The target is a pentapeptide repeat-containing protein from Sphaerotilaceae, possibly a single domain of the full protein.

Target sequence: MAALHESIDFAGKSELPRGWEEDVFRYCTFSGIELEGKAFEGILNACTVSDSSWYWGLFNLTRFIEVEFRNCVFCGSAFAGCIFAKCSFYGCRFLKHNLNADCSFSDCLWYDCEQEGCEGMPRQFASEIKAHKR

The binder is a helical minibinder of 86 residues.

Starting sequence: MSWRERRRRRLIKYQLAEVRKLLEDPGAGGAKRHAATVIKAFKRSVEDEEVKERLQDLLDKVDSVDLEGFKAILEELAEIMEEQLA

Structure prediction before any mutation:
């Protein structure tokens, strides 16, 4: 059962609500969220995610609408069937994990997204996104 | 087929792809944690209580098995997923 969370600031994974993996977050901020082996299949709307990392993150059918990702690290994380609408990625890094697997983006839809200063971008991510400093 | 069932099937297909990646290198660090994540996510898409129980049994064992046992868990997980997609 998905819950809606509005206008909450989460500073660290211990502040995430029980069952957050399917929930809807609107006007929320997430800072310093460090996760290993977690899935998020819910919705972020008008959120900011900063200084956070996902080791083996799993994002299947996740929807990101008006989300700013700042200084985040995605290590060996998979995004499949996601929607990215009006999202911004600033200073994010995409790294391999121990299985030598790159981050992947498959069957994703992209609308009016941008990035600046990102490193290690997978091919689909790079081709679908416009940089601020083209 | 309903929109809900189409979404469920798409979700399972992506989860199965993750299991197949794990089968390519099951001895890598973090592989068991990733498998546990996939099992938990897949259980949310399953309504059949007997299947949920099978998945819980796999989840309960995943951290304690040796490499051959882990491969067997991944193979059974894939079989269950394929049955759901049949």

The site spans strands and loops of the target. It includes the acidic E22, E36 and E41, the polar N60, the nonpolar W56, L58 and L61, and the exposed backbone of G37. Structures and outcomes here all come from computer prediction, with nothing measured. Each mutant is compared with the parent sequence, meaning the best design so far.

## Mutant 1: L11Q and A41N

The binder's L11, in helix 1, rests against target N60 and L61, while its A41, in helix 2, grazes target E41. Once L11Q and A41N are in the sequence, affinity is predicted to be lower. No reliable complex emerges. Losing leucine's nonpolar contact may matter, but the two substitutions cannot be separated.

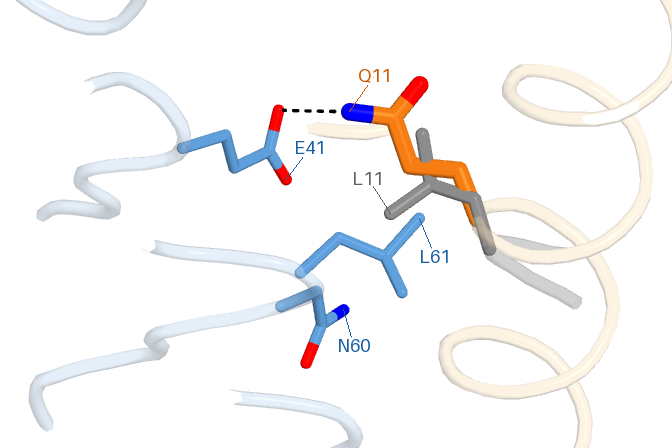
Binder L11Q is shown near target E41, N60 and L61, with the old side chain gray, the new one orange and target residues blue. Here and below, any dashes link polar atoms that lie close in one sampled model; the text counts only contacts that most of the models share.

## Mutant 2: Y14N

Y14, in helix 1, lies against target L61, A80, G81 and D107, hydrogen bonding to the last. Variant Y14N is predicted to be affinity-enhancing and becomes the parent sequence. Asparagine hydrogen bonds to target N60 and touches A80, while the binder's R7 and L11 gain hydrogen bonds too. The smaller side chain probably lets the helix settle closer.

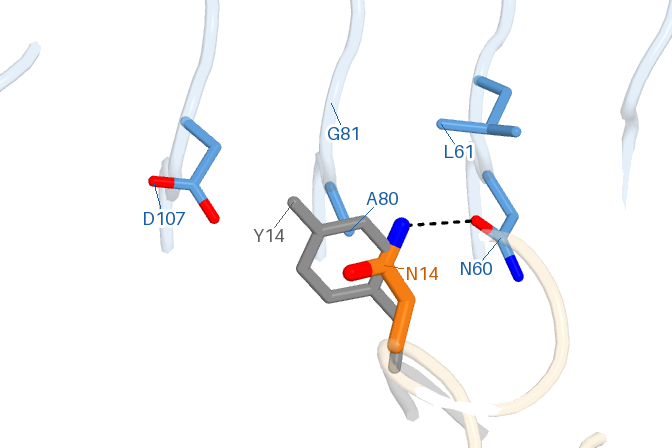
Binder Y14N is shown with target N60, L61, A80, G81 and D107.

## Mutant 3: E18Q and T37A

E18, in helix 1, contacts target L58. T37, in helix 2, sits against target G37 and K38 and hydrogen bonds to the glycine's backbone. Applied to this binder, E18Q with T37A is predicted to be highly detrimental to binding. The binder cannot be placed with confidence, and either the lost charge or the lost hydroxyl could be responsible.

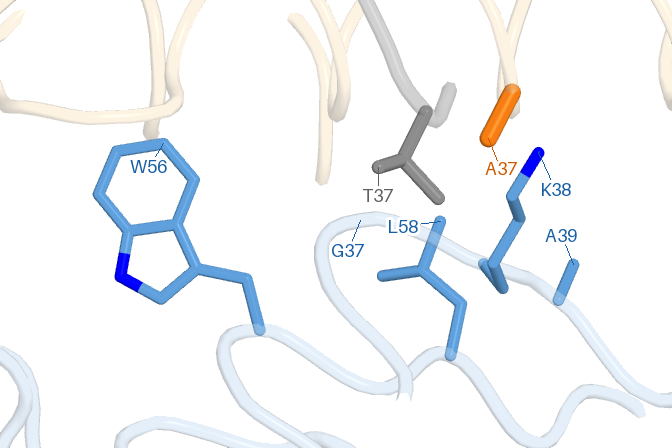
Binder T37A is shown with target G37, K38, A39, W56 and L58.

## Mutant 4: A36R and A41S

In helix 2, A36 has no consistent partner, and A41 only brushes target A39 and E41. With A36R and A41S, expected affinity is higher, and both are carried forward. Serine hydrogen bonds to target E41, and the binder's H34 gains a bond to the backbone of target W56. R36 makes no lasting contact, so serine is the likelier contributor, though it is not tested alone.

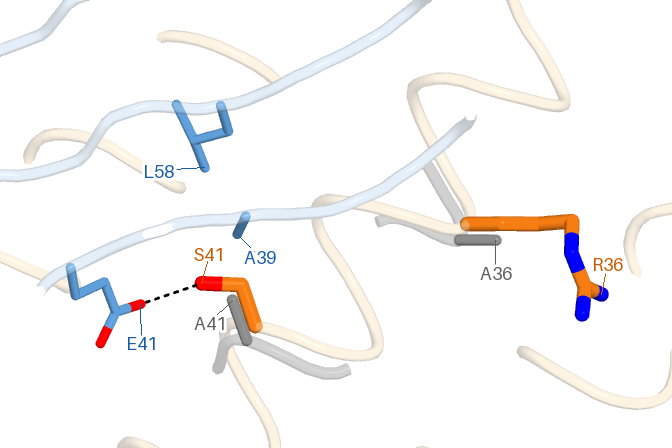
Binder A41S and A36R are shown with target A39, E41 and L58.

## Mutant 5: L11W, N14V and T37E

The binder's L11 touches target E41, N60 and L61, and N14 hydrogen bonds to N60. Its T37 bonds to the backbone of target G37 and W56. The variant with L11W, N14V and T37E is modelled as strongly affinity-lowering, with no trustworthy pose. Valine cannot make asparagine's side-chain bond, and tryptophan and glutamate may crowd their sites.

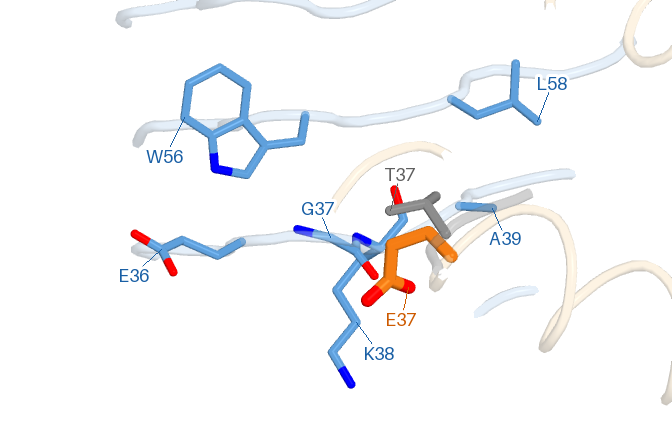
Binder T37E, laid onto the earlier design's pose, is shown with target E36, G37, K38, A39, W56 and L58.

## Mutant 6: R7I, T37V and R44Y

R7, in helix 1, touches target L61 and bonds to the backbone of E41. T37 holds its two bonds to the target backbone, and R44, in helix 2, forms salt bridges with target E22 and E41. Together, R7I, T37V and R44Y are predicted to be very harmful to binding. The arrangement becomes uncertain, plausibly because several polar links disappear at once.

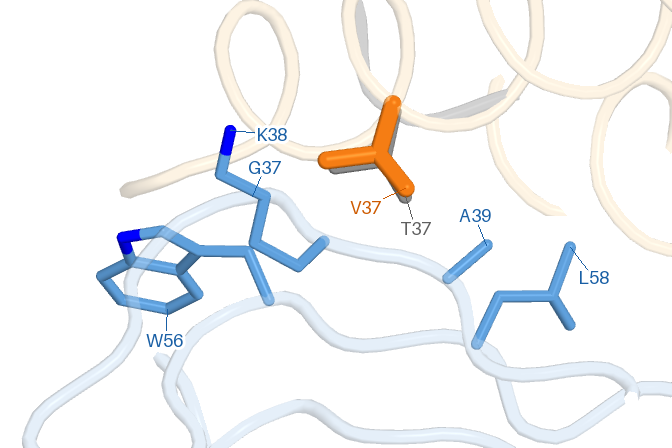
Binder T37V, laid onto the earlier design's pose, is shown with target G37, K38, A39, W56 and L58.

## Mutant 7: R7V, G30W and R33L

R7 contacts target E41 and L61. The binder's loop residue G30 grazes target W56, and R33, in helix 2, leans on that tryptophan. Once R7V, G30W and R33L are in place, predicted affinity is much lower. No convincing complex forms. Removing two arginines may weaken attraction to this acidic site, and the loop may not accommodate a large ring.

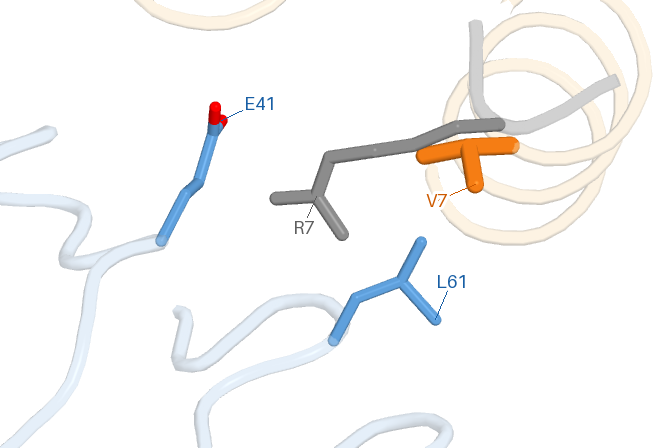
Binder R7V, laid onto the earlier design's pose, is shown with target E41 and L61.

## Mutant 8: T37A

The binder's T37 nestles against target G37, K38 and A39, bonding to the backbone of G37 and W56. Variant T37A is computed to be strongly affinity-lowering, and its placement is unreliable. Alanine lacks threonine's hydroxyl and one methyl group, so this parent sequence appears to depend on the contacts they provide.

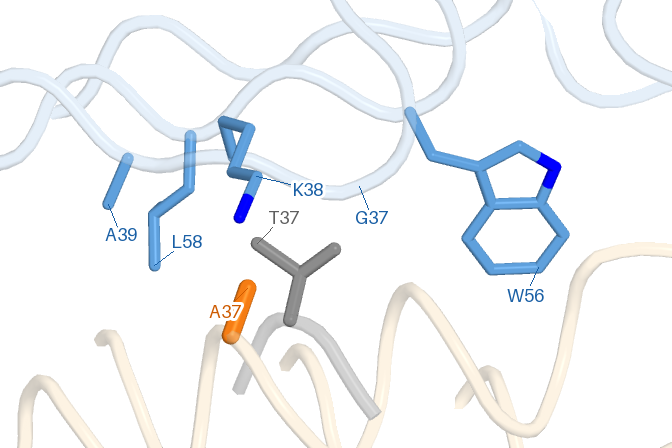
Binder T37A is shown with target G37, K38, A39, W56 and L58.

## Mutant 9: L11K, T37A and K40G

L11 contacts target E41, N60 and L61, and T37 bonds to the target backbone. K40, in helix 2, also bonds to the backbone of target G37, but sits near the positively charged target K38. Applied together, L11K, T37A and K40G are predicted to be highly beneficial for binding, giving a new parent sequence.

K11 forms a salt bridge with target E41 while retaining contact with N60 and L61. A37 fits against target G37, K38 and G57, making a backbone-to-backbone hydrogen bond with G37. G40 has no stable contact. Elsewhere, the binder's R33, H34 and S41 gain polar links to target E36, G57 and N60, respectively, although R44 loses its salt bridge to E22.

Removing K40 may relieve repulsion and, together with the small alanine, let helix 2 sit differently. Since T37A alone fares badly, its effect evidently depends on the accompanying substitutions.

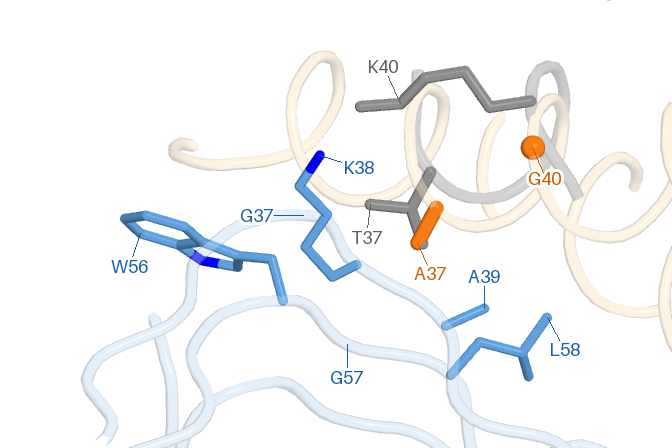
Binder T37A and K40G are shown with target G37, K38, A39, W56, G57 and L58.

## Mutant 10: N14S and G29S

N14 bonds to target N60 and touches A80, while the backbone of loop residue G29 bonds to target H97. With N14S and G29S, modelled affinity is lower. Both hydrogen bonds vanish: S14 only skims its former partners, and S29 brushes target W56. Serine may be too short at 14 or too restrictive in the loop.

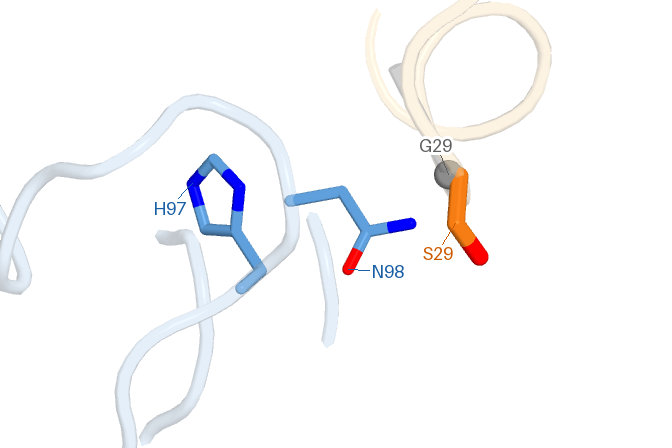
Binder G29S is shown with target H97 and N98.

## Mutant 11: K11T

K11 pairs with target E41 and stretches along N60 and L61. Variant K11T is predicted to be affinity-lowering. Threonine retains only the backbone hydrogen bond to N60, and the binder's S41 loses its own bond to that residue. Lysine's combination of reach and charge seems to suit this spot.

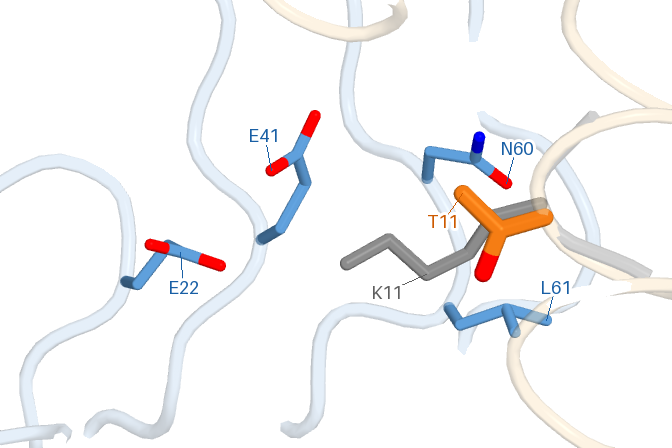
Binder K11T is shown with target E22, E41, N60 and L61.

## Mutant 12: R7F and N14S

R7 lies on target L61, near the like-charged R63, and N14 contacts target N60 and A80. Introducing R7F and N14S is predicted to be detrimental to binding. Phenylalanine still touches L61, and serine bonds to N60 but loses A80. That lost contact may outweigh any relief of repulsion, though neither substitution is isolated.

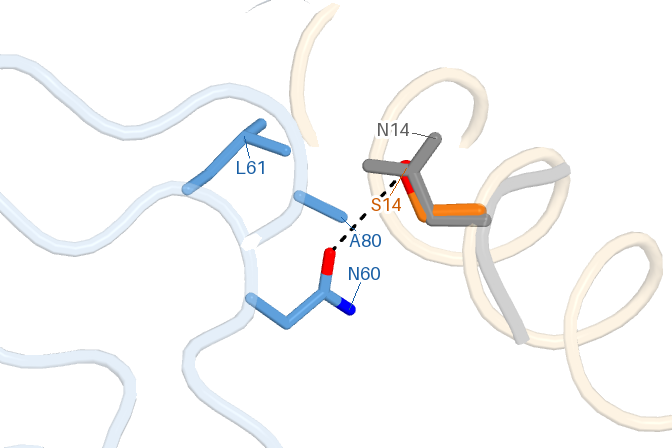
Binder N14S is shown with target N60, L61 and A80.

## Mutant 13: E18D and A37S

E18 lightly touches target L58, A78 and S104, while A37 fits against target G37, K38 and G57. Once E18D and A37S are present, affinity is expected to be much lower. D18 grazes only L58. S37 bonds to the backbone of target G37 but loses alanine's packing, and the binder's H34 and S41 each lose a hydrogen bond. Helix 2 may be displaced, although E18D could also contribute.

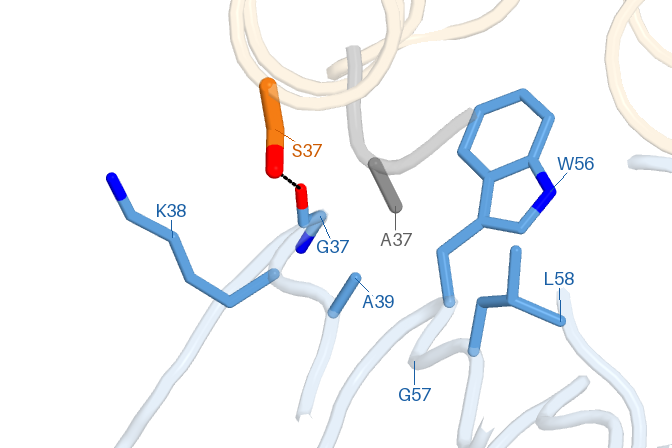
Binder A37S is shown with target G37, K38, A39, W56, G57 and L58.

## Mutant 14: K11R, E18D and G30P

K11 forms its salt bridge with target E41, while E18 and G30 lightly contact target L58 and W56, respectively. The variant carrying K11R, E18D and G30P is modelled as strongly affinity-lowering, with no dependable pose. Arginine preserves the charge, so its different shape, the shorter acid or a proline-stiffened loop may be responsible.

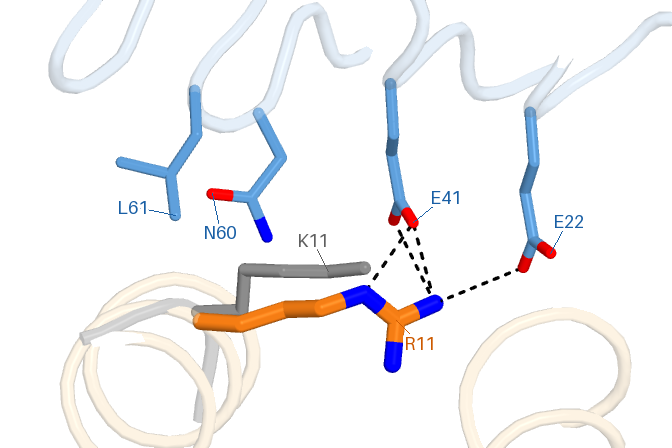
Binder K11R is shown with target E22, E41, N60 and L61.

## Mutant 15: K11D and R33E

The binder's K11 and R33 form salt bridges with target E41 and E36, respectively. Applied to this binder, K11D with R33E is predicted to be severely detrimental to binding. No confident complex results, probably because both attractive charge pairs become repulsive.

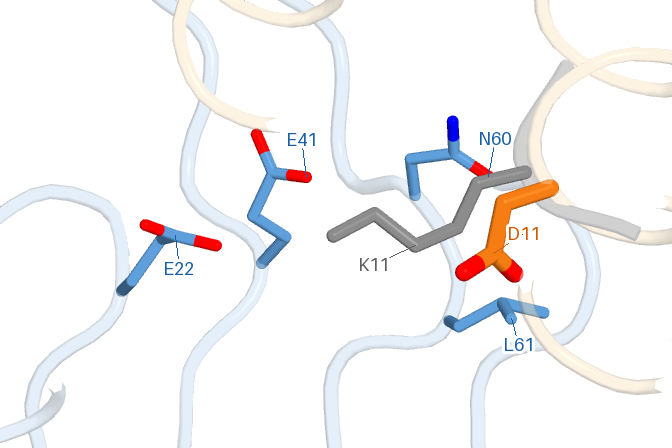
Binder K11D, laid onto the earlier design's pose, is shown with target E22, E41, N60 and L61.

## Mutant 16: E18K

E18 makes only glancing contact with target L58, A78 and S104. With E18K, predicted affinity is much lower. Lysine settles against L58, but the binder's K11 loses its packing on target N60 and L61, and H34 trades its bond to target G57 for one to G76. This suggests a shifted interface, though the local contacts do not explain so large a loss.

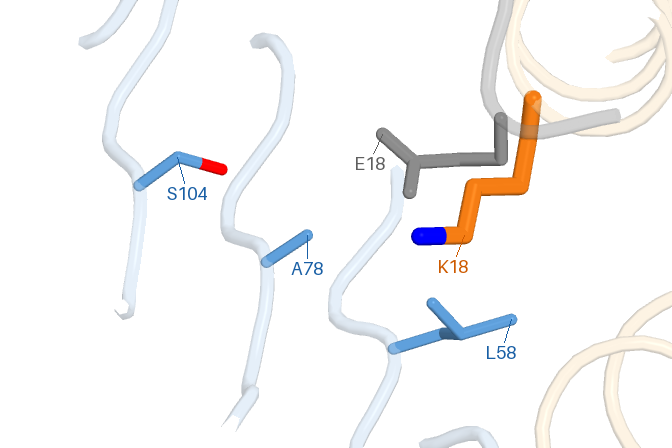
Binder E18K is shown with target L58, A78 and S104.

## What the predictions favor

The best design is mutant 9, which carries L11K, Y14N, A36R, T37A, K40G and A41S. It has a confidently modelled interface and is predicted to bind far better than the starting design.

Final sequence: MSWRERRRRRKIKNQLAEVRKLLEDPGAGGAKRHARAVIGSFKRSVEDEEVKERLQDLLDKVDSVDLEGFKAILEELAEIMEEQLA

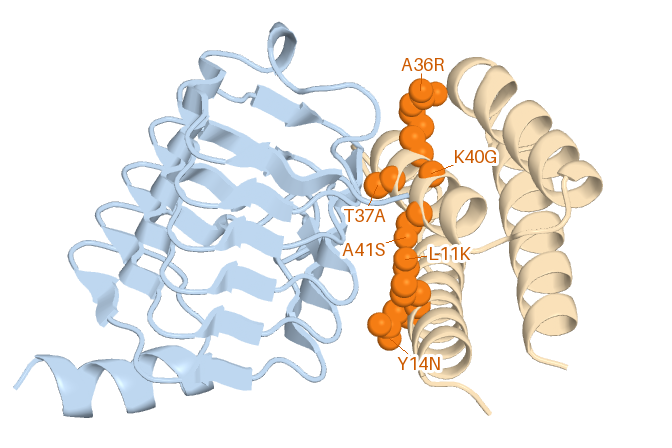
The final complex is shown with the target pale blue, the binder pale orange and side chains that differ from the start as orange spheres.

On helix 1, the predictions favor lysine at 11, pairing with target E41 and lying along L61, and a compact asparagine at 14, bonding to target N60. Glutamate at 18 is worth keeping despite its sparse contacts.

On helix 2, they favor arginines at 33 and 44 facing target E36 and E41, histidine at 34 bonding to the backbone of W56 and G57, and serine at 41 linking target E41 and N60. Alanine at 37 suits the backbone around target G37, but is favored only alongside K11 and G40.

The changes to avoid are a short side chain at binder position 11, lysine at 18 and acidic residues facing the target's glutamates. Replacing the binder's loop glycines at 29 and 30 also looks risky, although that evidence comes only from combined substitutions.